# Fitting a helical minibinder to the vipoxin A chain

The most distinctive residue at this site is a tryptophan, set in a loop rich in glycine and cysteine. It belongs to the vipoxin A chain, an acidic phospholipase A2 homolog from Vipera ammodytes meridionalis. All structures and binding effects here are model predictions, so experiments might show something different.

Target sequence: NLFQFGDMILQKTGKEAVHSYAIYGCYCGWGGQGRAQDATDRCCFAQDCCYGRVNDCNPKTATYTYSFENGDIVCGDNDLCLRAVCECDRAAAICLGENVNTYDKNYEYYSISHCTEESEQC

Starting binder, 81 residues: NKEEFFKAVKKLKKYVRKSKDVDQEEKDFMLEQLSIAEAEYDSGVLIKKAVLDYLMIAAGFYRQTNNEEVKKELLYQIKNN

Modelled complex:
């Protein structure tokens, strides 16, 4: 679920998820539209695409099993849908960590109304 | 400020219940988490967690609905907590 993803974000970026990523750019947070604004936003776009490939559970609300081992995110014993959601979140958290050096505070609390370009396709 | 926090949670619950932009499974999740946040705040020892839980749900609801009153309250709580 989103709170579990928030834990992964903190682990990989050192940033608290709700203040830094819950409303960032055009794709970070619940939902999204338009063109991804930067590398961080593109991680979130990829996560949204990953969620779109999941059919048997809700990726935002489903609770999966995960742990942190030696700084790595380990998706635990889950059914196929929950495992897929966990892997989407893991990949996104890693991506956010890899791009934290270009995190731009001007995209914090970014209004979705600025995301007026044609929505990107997965 | 406990009274303001409970008012904010109750207002968000009302918006969630009335929304036509959020599917029922997601509404149920949001309402459940908001109730947990109230209990956490009332405990006195989980206040920071309660505020963060509220802020996560408020942010998600705003992103799905563009409800500007929710954004206004979200930013107020960030500034004052």
């Amino acid at each position: 679920n989103l709170f579990q993803f928030g834990d992964m974000i903190l682990q990989k970026t050192g940033k608290e998820a709700v203040h830094s990523y819950a409303i960032y750019g055009c794709y970070c947070g619940w939902g999204g539209q338009g063109r991804a604004q930067d590398a961080t936003d593109r991680c979130c776009f990829a996560q949204d695409c990953c969620y779109g490939r999941v059919n048997d559970c809700n990726p935002k609300t489903a609770t999966y099993t995960y742990s942190f081992e030696n700084g790595d995110i380990v998706c635990g014993d889950n059914d196929l849908c929950l495992r897929a959601v966990c892997e989407c979140d893991r990949a996104a958290a890693i991506c956010l960590g890899e791009n934290v050096n270009t995190y731009d505070k001007n995209y914090e609390y970014y209004s979705i109304s600025h995301c007026t370009e044609e929505s990107e396709q997965c | 400020n406990k009274e303001e926090f409970f008012k904010a949670v109750k207002k968000l619950k009302k918006y969630v219940r009335k929304s036509k932009d959020v599917d029922q499974e997601e509404k149920d999740f949001m309402l459940e988490q908001l109730s947990i946040a109230e209990a956490e705040y009332d405990s006195g020892v989980l206040i920071k967690k309660a505020v963060l839980d509220y802020l996560m749900i408020a942010a998600g609801f705003y992103r799905q609905t563009n409800n500007e009153e929710v954004k206004k309250e979200l930013l107020y709580q960030i500034k004052n907590n």

At the outset, the binder's second helix lies against target Phe3, Trp30 and Asn58. Its third helix runs past target Val18 and Ile23 to the Trp30 loop, and its fourth meets target His19 and Tyr109. Every mutation is in the binder, and each mutant is built from and compared with the running best.

## Around target Trp30 and Phe3

Leucine in place of Gly60, in the third helix, is predicted to weaken binding. The glycine only grazes target Trp30, whereas leucine presses against both Trp30 and Leu2. Nearby, binder Leu55 loses target Val18, although some new contacts form elsewhere. Leucine may be too bulky to sit here without disturbing its neighbors, and the starting design remains the running best.

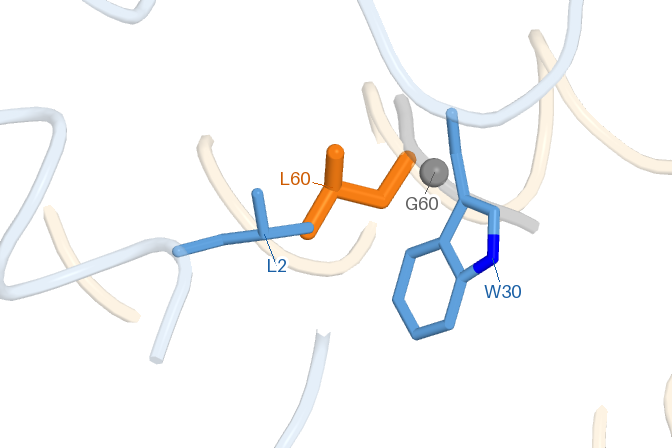
Leucine (orange, new) in place of Gly60 (gray, old), with target Leu2 and Trp30 in blue. Each close-up shows one of several predicted models, with close polar atoms joined by dashes; only those that persist from model to model count as bonds in the text.

With lysine in place of Gln33, in the second helix, predicted binding is about the same. Either side chain rests on target Phe3, and binder Arg63 adds a hydrogen bond to the backbone of target Trp30. Nothing here seems to require glutamine's amide, but the lysine is not kept.

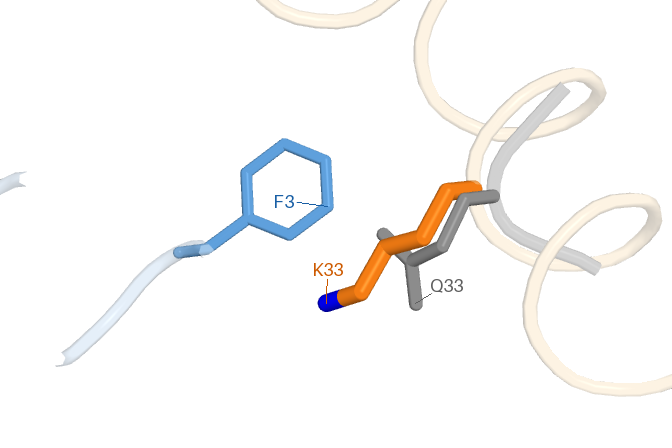
Lysine in place of Gln33, beside target Phe3.

Isoleucine in place of Arg63, in the third helix, is expected to hurt badly. The arginine lies against target Ile23 and Trp30 and hydrogen-bonds to the backbone of Cys26, Cys28 and Gly31. The mutant cannot be placed reliably on the target. Backbone carbonyls in a loop suit arginine's guanidinium group, and a short hydrocarbon side chain presumably lacks both the reach and the donors to engage them.

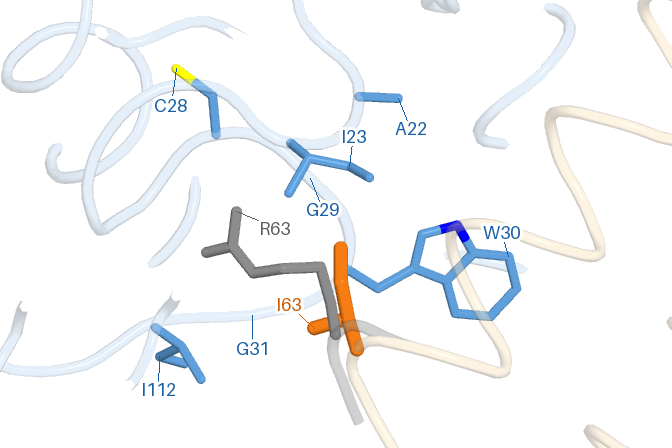
Isoleucine in place of Arg63, with target Ile23, Cys28, Trp30 and Gly31.

## The target's Val18 patch and the binder's flanks

A mutant with lysine in place of Glu32 and tyrosine in place of Leu52 is predicted to bind more tightly. On the third helix, the leucine only brushes target Glu16, Val18 and His19, while tyrosine settles against Glu16 and Val18. Binder Phe29 and Met56 also pick up target Leu2, though binder Gln64 stops packing against Trp30.

A broad ring with a polar tip plausibly suits this partly greasy, partly charged patch. Position 32, on the second helix, makes no lasting contact in either form, but a positive charge could favor an acidic target. The credit cannot be divided, and both mutations enter the running best.

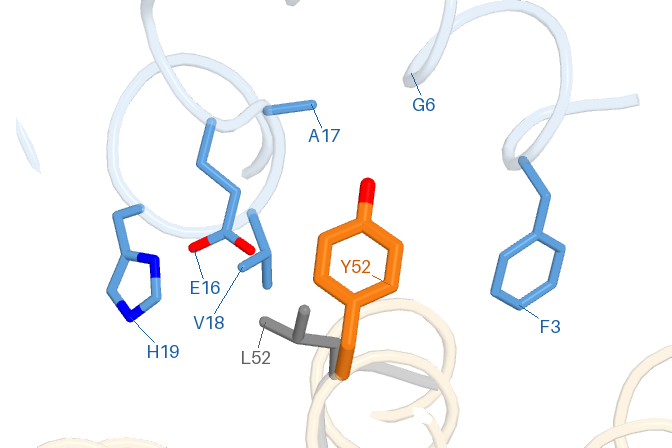
Tyrosine in place of Leu52, with target Glu16, Val18 and His19.

Proline in place of Arg63, together with histidine in place of Asn66, is predicted to weaken binding greatly. No dependable bound arrangement emerges. The asparagine, in a binder loop, only skims target Ile112, so suspicion falls mainly on position 63. Proline cannot supply arginine's hydrogen bonds to the target loop and may also distort the helix.

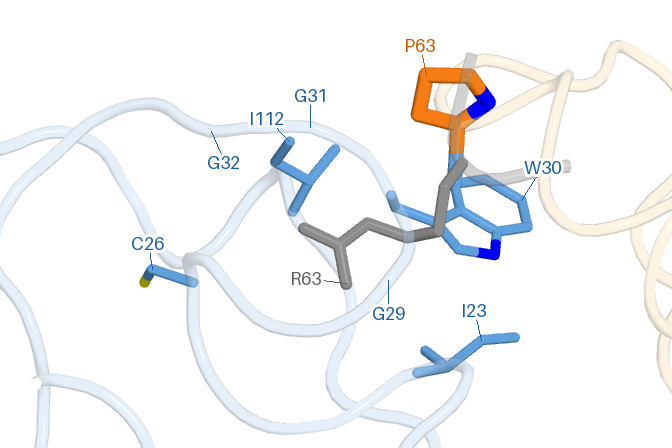
Proline in place of Arg63, near target Ile23, Cys26, Trp30 and Gly31.

Alanine in place of Val9 and glutamate in place of Lys32 are together expected to hurt. Neither position holds a steady contact before or after, although binder Phe29 loses target Leu2. The contacts explain little here. Alanine might loosen the packing of the binder's first helix, or the restored negative charge might be unfavorable near an acidic protein.

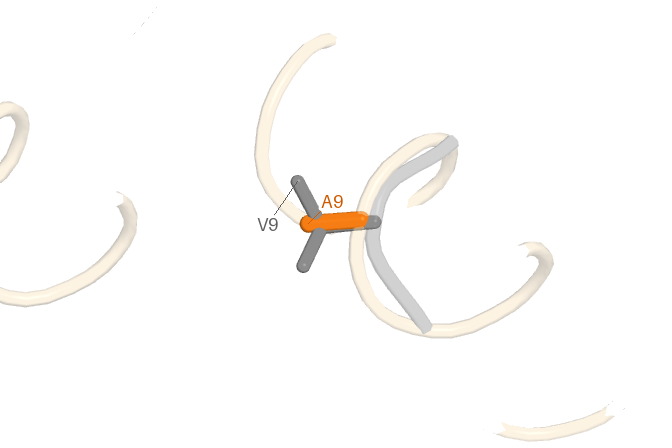
Alanine in place of Val9, with no target residue close enough to show.

Glutamate in place of Asp23, combined with glycine in place of Gln33, is predicted to strengthen binding. Both positions actually give up contact: the loop aspartate's faint touch on target Asn58 disappears, as does the glutamine's packing against target Phe3. Elsewhere, binder Glu25 gains a hydrogen bond to target Asn58, and binder Gln64 trades a bond to target Lys60 for packing against Trp30. Binder Ile78 switches from packing against target His19 to bonding with it through its own backbone, while binder Lys71 loses a bond to target Tyr109.

The binder may be seating itself a little differently, though neither mutation is tested alone. Both are carried forward.

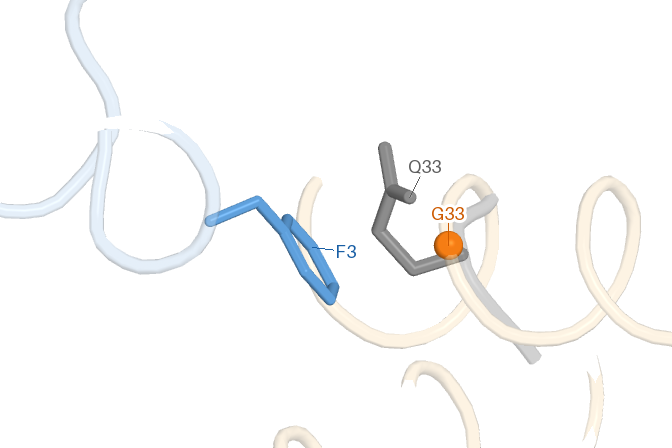
Glycine in place of Gln33, next to target Phe3.

## The binder's second and fourth helices

With tyrosine in place of Phe29 and threonine in place of Arg63, the mutant is predicted to bind far more weakly. In the running best, Phe29 reaches from the second helix into a cluster of target Asn1, Leu2, Phe3, Trp30 and Thr61. The mutant yields no trustworthy complex. Threonine is probably too short to bond with the target loop as arginine does, and since that loss could be enough, little can be concluded about the tyrosine.

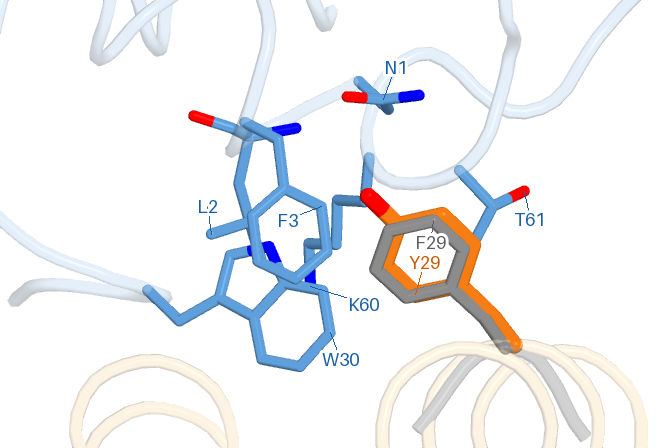
Tyrosine in place of Phe29, laid onto the earlier design's pose, with target Leu2, Phe3, Trp30 and Thr61.

Lysine in place of Glu26 plus glutamate in place of Ile78 is expected to hurt severely. Binder Glu26 lies against target Trp30 and hydrogen-bonds to Asn58, and lysine does neither. On the fourth helix, the new glutamate bonds to target His19 and Tyr109 but brings its charge close to target Glu16. The binder shifts, gaining contacts around target Leu2 and Phe3 while its Glu25 lets go of Asn58 and Thr61. The new bonds apparently cannot offset the repulsion and the lost second-helix contacts.

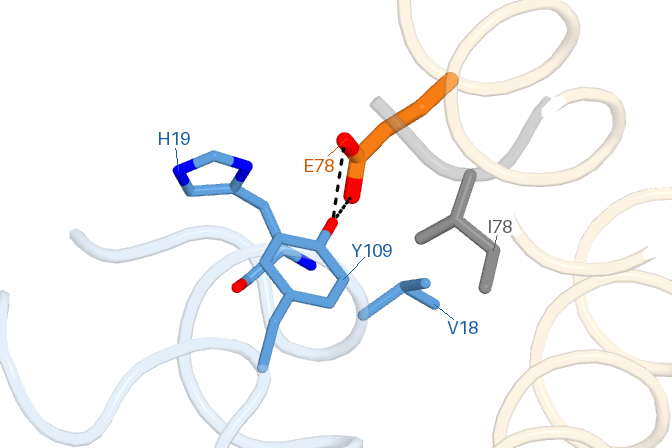
Glutamate in place of Ile78, with the old binder laid onto the new pose beside target Val18, His19 and Tyr109.

Pairing valine in place of Tyr52 with leucine in place of Ile78 is predicted to weaken binding sharply. Valine hardly reaches target Glu16 and Val18, which the tyrosine covers. Leucine keeps the backbone bond to target His19 and the packing against Tyr109, but binder Glu25 loses its bond to target Asn58 and binder Phe29 loses Leu2. The missing ring is the most visible cause, although leucine may contribute.

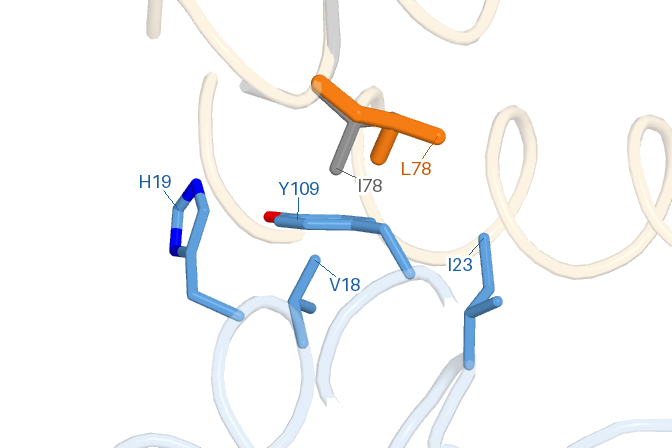
Leucine in place of Ile78, with target Val18, His19, Ile23 and Tyr109.

Phenylalanine in place of Ile78, on its own, is expected to hurt. The ring stays against target Tyr109 and also reaches Ile23, but the backbone hydrogen bond to target His19 disappears. Making room for the ring may move the binder's backbone out of position, at a cost the added packing does not repay.

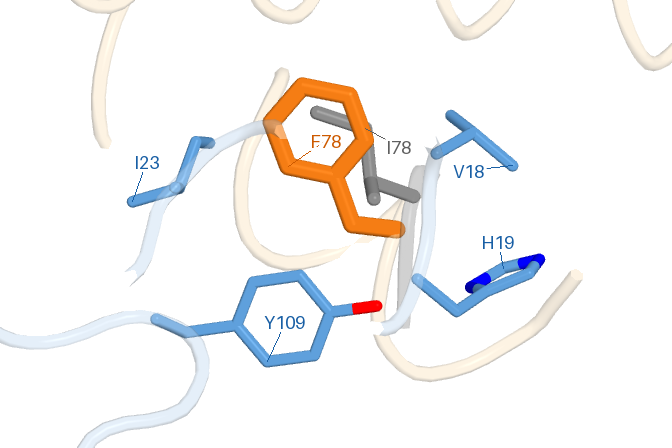
Phenylalanine in place of Ile78, among target His19, Ile23 and Tyr109.

The mutant carrying threonine in place of Phe29 and asparagine in place of Leu55 is predicted to bind much more weakly. Threonine retains target Trp30 and bonds to Asn58, yet gives up Asn1, Leu2, Phe3 and Thr61. Binder Glu25 also loses its hold on target Asn58 and Thr61. On the third helix, asparagine still meets target Val18, though an amide is a poorer match for that hydrocarbon. Losing the phenyl ring probably matters more, but the two effects are not separated.

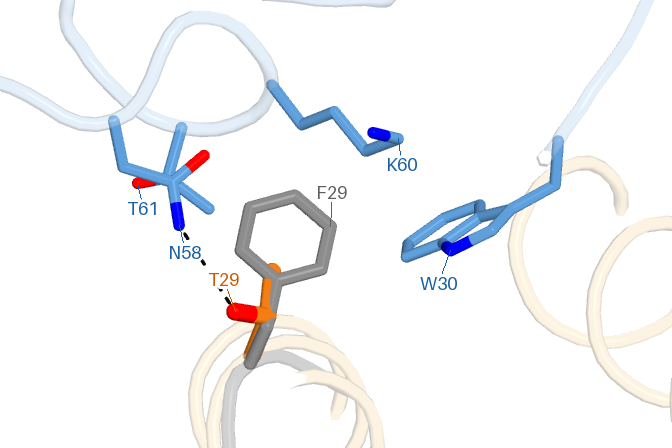
Threonine in place of Phe29, with the old binder laid onto the new pose near target Trp30, Asn58 and Thr61.

Aspartate in place of Glu25 and histidine in place of Glu26, neighbors on the second helix, are predicted to weaken binding. Histidine preserves the packing against target Trp30 and the bond to Asn58. Aspartate, one carbon shorter than glutamate, no longer bonds to target Asn58 or Thr61. Binder Phe29 and Met30 also slip off target Trp30, even as binder Gln64 bonds to it. Either the shorter reach or a disturbance from the histidine ring could be responsible.

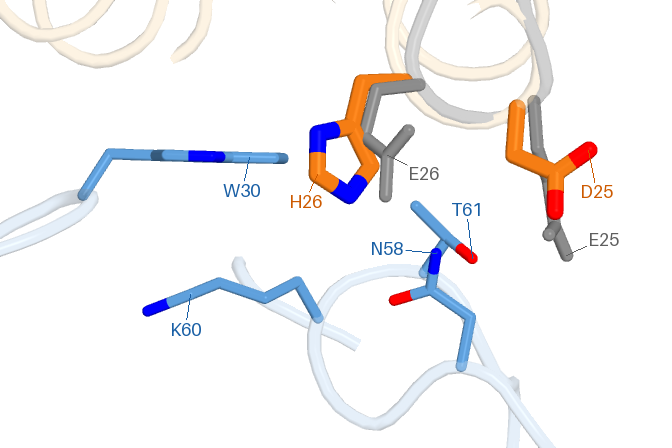
Histidine in place of Glu26 and aspartate in place of Glu25, with target Trp30, Asn58 and Thr61.

## From the target's Trp30 loop across to Tyr109

Tyrosine in place of Arg63, along with tyrosine in place of Leu75, is expected to hurt greatly. The arginine bonds to the target loop's backbone and the fourth-helix leucine rests on target Tyr109, but the mutant has no credible placement. A rigid phenol is unlikely to reproduce arginine's spread of donors, which fits the other replacements at position 63. The effect at position 75 remains unknown.

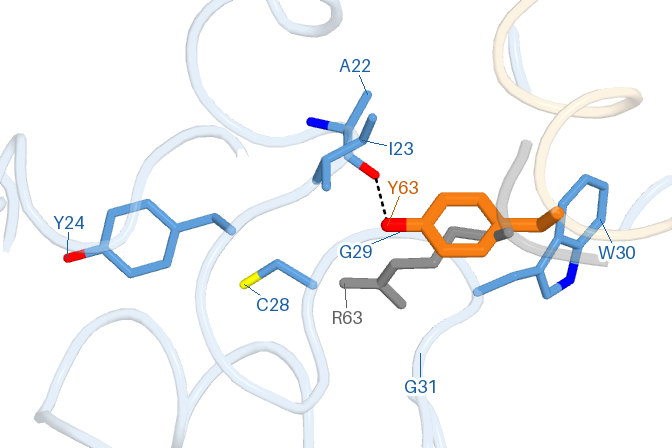
Tyrosine in place of Arg63, with target Ile23, Cys28, Trp30 and Gly31.

With glutamate in place of Lys32 and leucine in place of Ile78, binding is predicted to weaken a great deal. The local contacts do not explain it: position 32 stays clear of the target, and leucine keeps target His19 and Tyr109. Farther off, binder Glu25 loses target Asn58 and Thr61, while contacts form at target Leu2, Phe3 and Trp30. Each mutation also appears in an earlier unfavorable pair, so both are suspect, but neither is isolated.

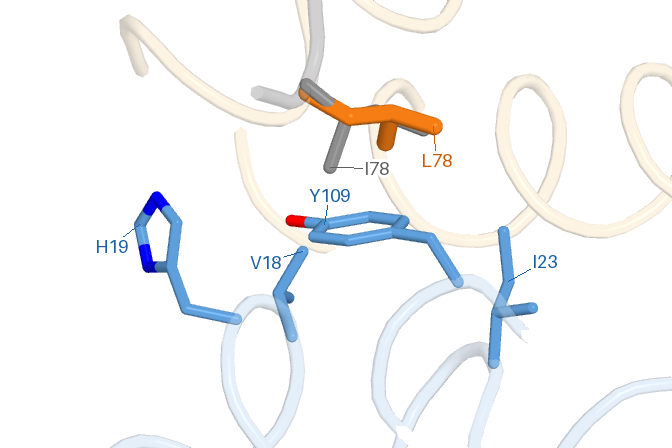
Leucine in place of Ile78, beside target His19, Ile23 and Tyr109.

A mutant with tryptophan in place of Tyr52 and arginine in place of Tyr62 is predicted to bind far more weakly. These third-helix tyrosines cover target Glu16 and Val18 at one end and Ile23 at the other, and the mutant's position on the target is too uncertain to read contacts from. Tryptophan may be oversized for its patch, or arginine may be a poor partner for the nonpolar Ile23.

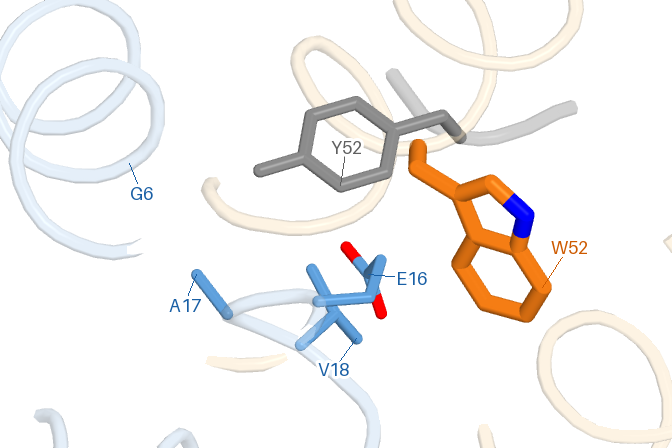
Tryptophan in place of Tyr52, with target Gly6, Glu16, Ala17 and Val18.

Alanine in place of Gly60 is expected to help. Its methyl group turns a glancing touch on target Trp30 into real packing, with no other contact changed. It probably fills a small gap that leucine overfills, and alanine also favors a helix more than glycine does. This mutant becomes the running best.

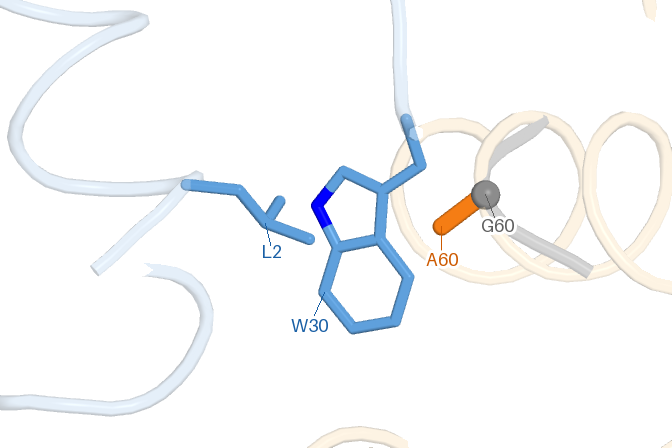
Alanine in place of Gly60, with target Leu2 and Trp30.

Leucine in place of Ala60, with alanine in place of Leu75, is predicted to weaken binding severely. Leucine again reaches target Leu2 as well as Trp30, but binder Phe29 and Met56 both lose Leu2, and Met56 also loses target Ala17. At position 75, alanine falls short of target Tyr109. Crowding at one site and a gap at the other probably both contribute.

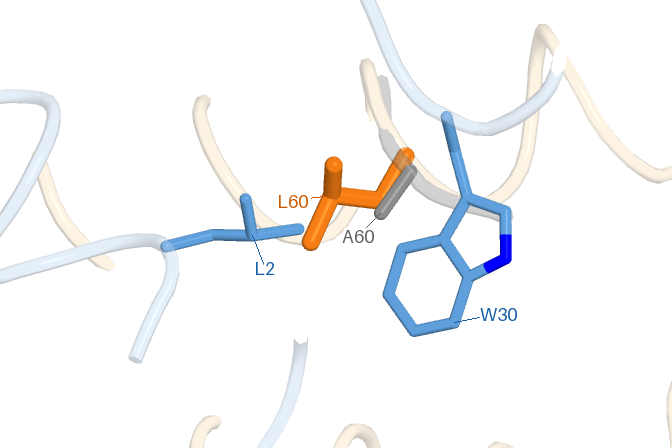
Leucine in place of Ala60, beside target Leu2 and Trp30.

## The interface as a whole

The best design overall is predicted to bind far more tightly than the start. It carries glutamate in place of Asp23, lysine in place of Glu32, glycine in place of Gln33, tyrosine in place of Leu52 and alanine in place of Gly60.

Final binder: NKEEFFKAVKKLKKYVRKSKDVEQEEKDFMLKGLSIAEAEYDSGVLIKKAVYDYLMIAAAFYRQTNNEEVKKELLYQIKNN

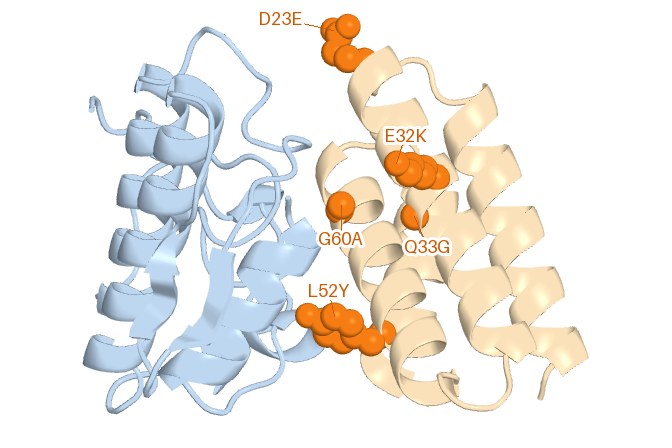
The whole final complex, with the target pale blue, the binder pale orange and side chains that differ from the start as orange spheres.

The predictions most consistently favor arginine at binder position 63, where it bonds to the backbone of the target's Trp30 loop. Around that tryptophan and target Leu2 and Phe3, they favor closely fitted nonpolar side chains: phenylalanine at binder position 29 and a small alanine at 60, alongside the unvaried Met56. Glutamates at binder positions 25 and 26 supply the reach and the acceptors for target Asn58 and Thr61.

Across the rest of the site, the favored binder has Tyr52 over target Glu16 and Val18, Tyr62 against target Ile23, and Leu75 and Ile78 against target Tyr109, with the Ile78 backbone bonded to target His19. Lysine also looks preferable to glutamate at binder position 32. Most of these preferences come from paired mutations, so they are less certain than those for Arg63 and Ala60.

The predictions argue against replacing binder Arg63, crowding position 60, shrinking the side chains at 29, 52 or 75, or bringing a negative charge near target Glu16. A new contact is worth judging by what it displaces, since several mutants gain one and are still predicted to bind more weakly.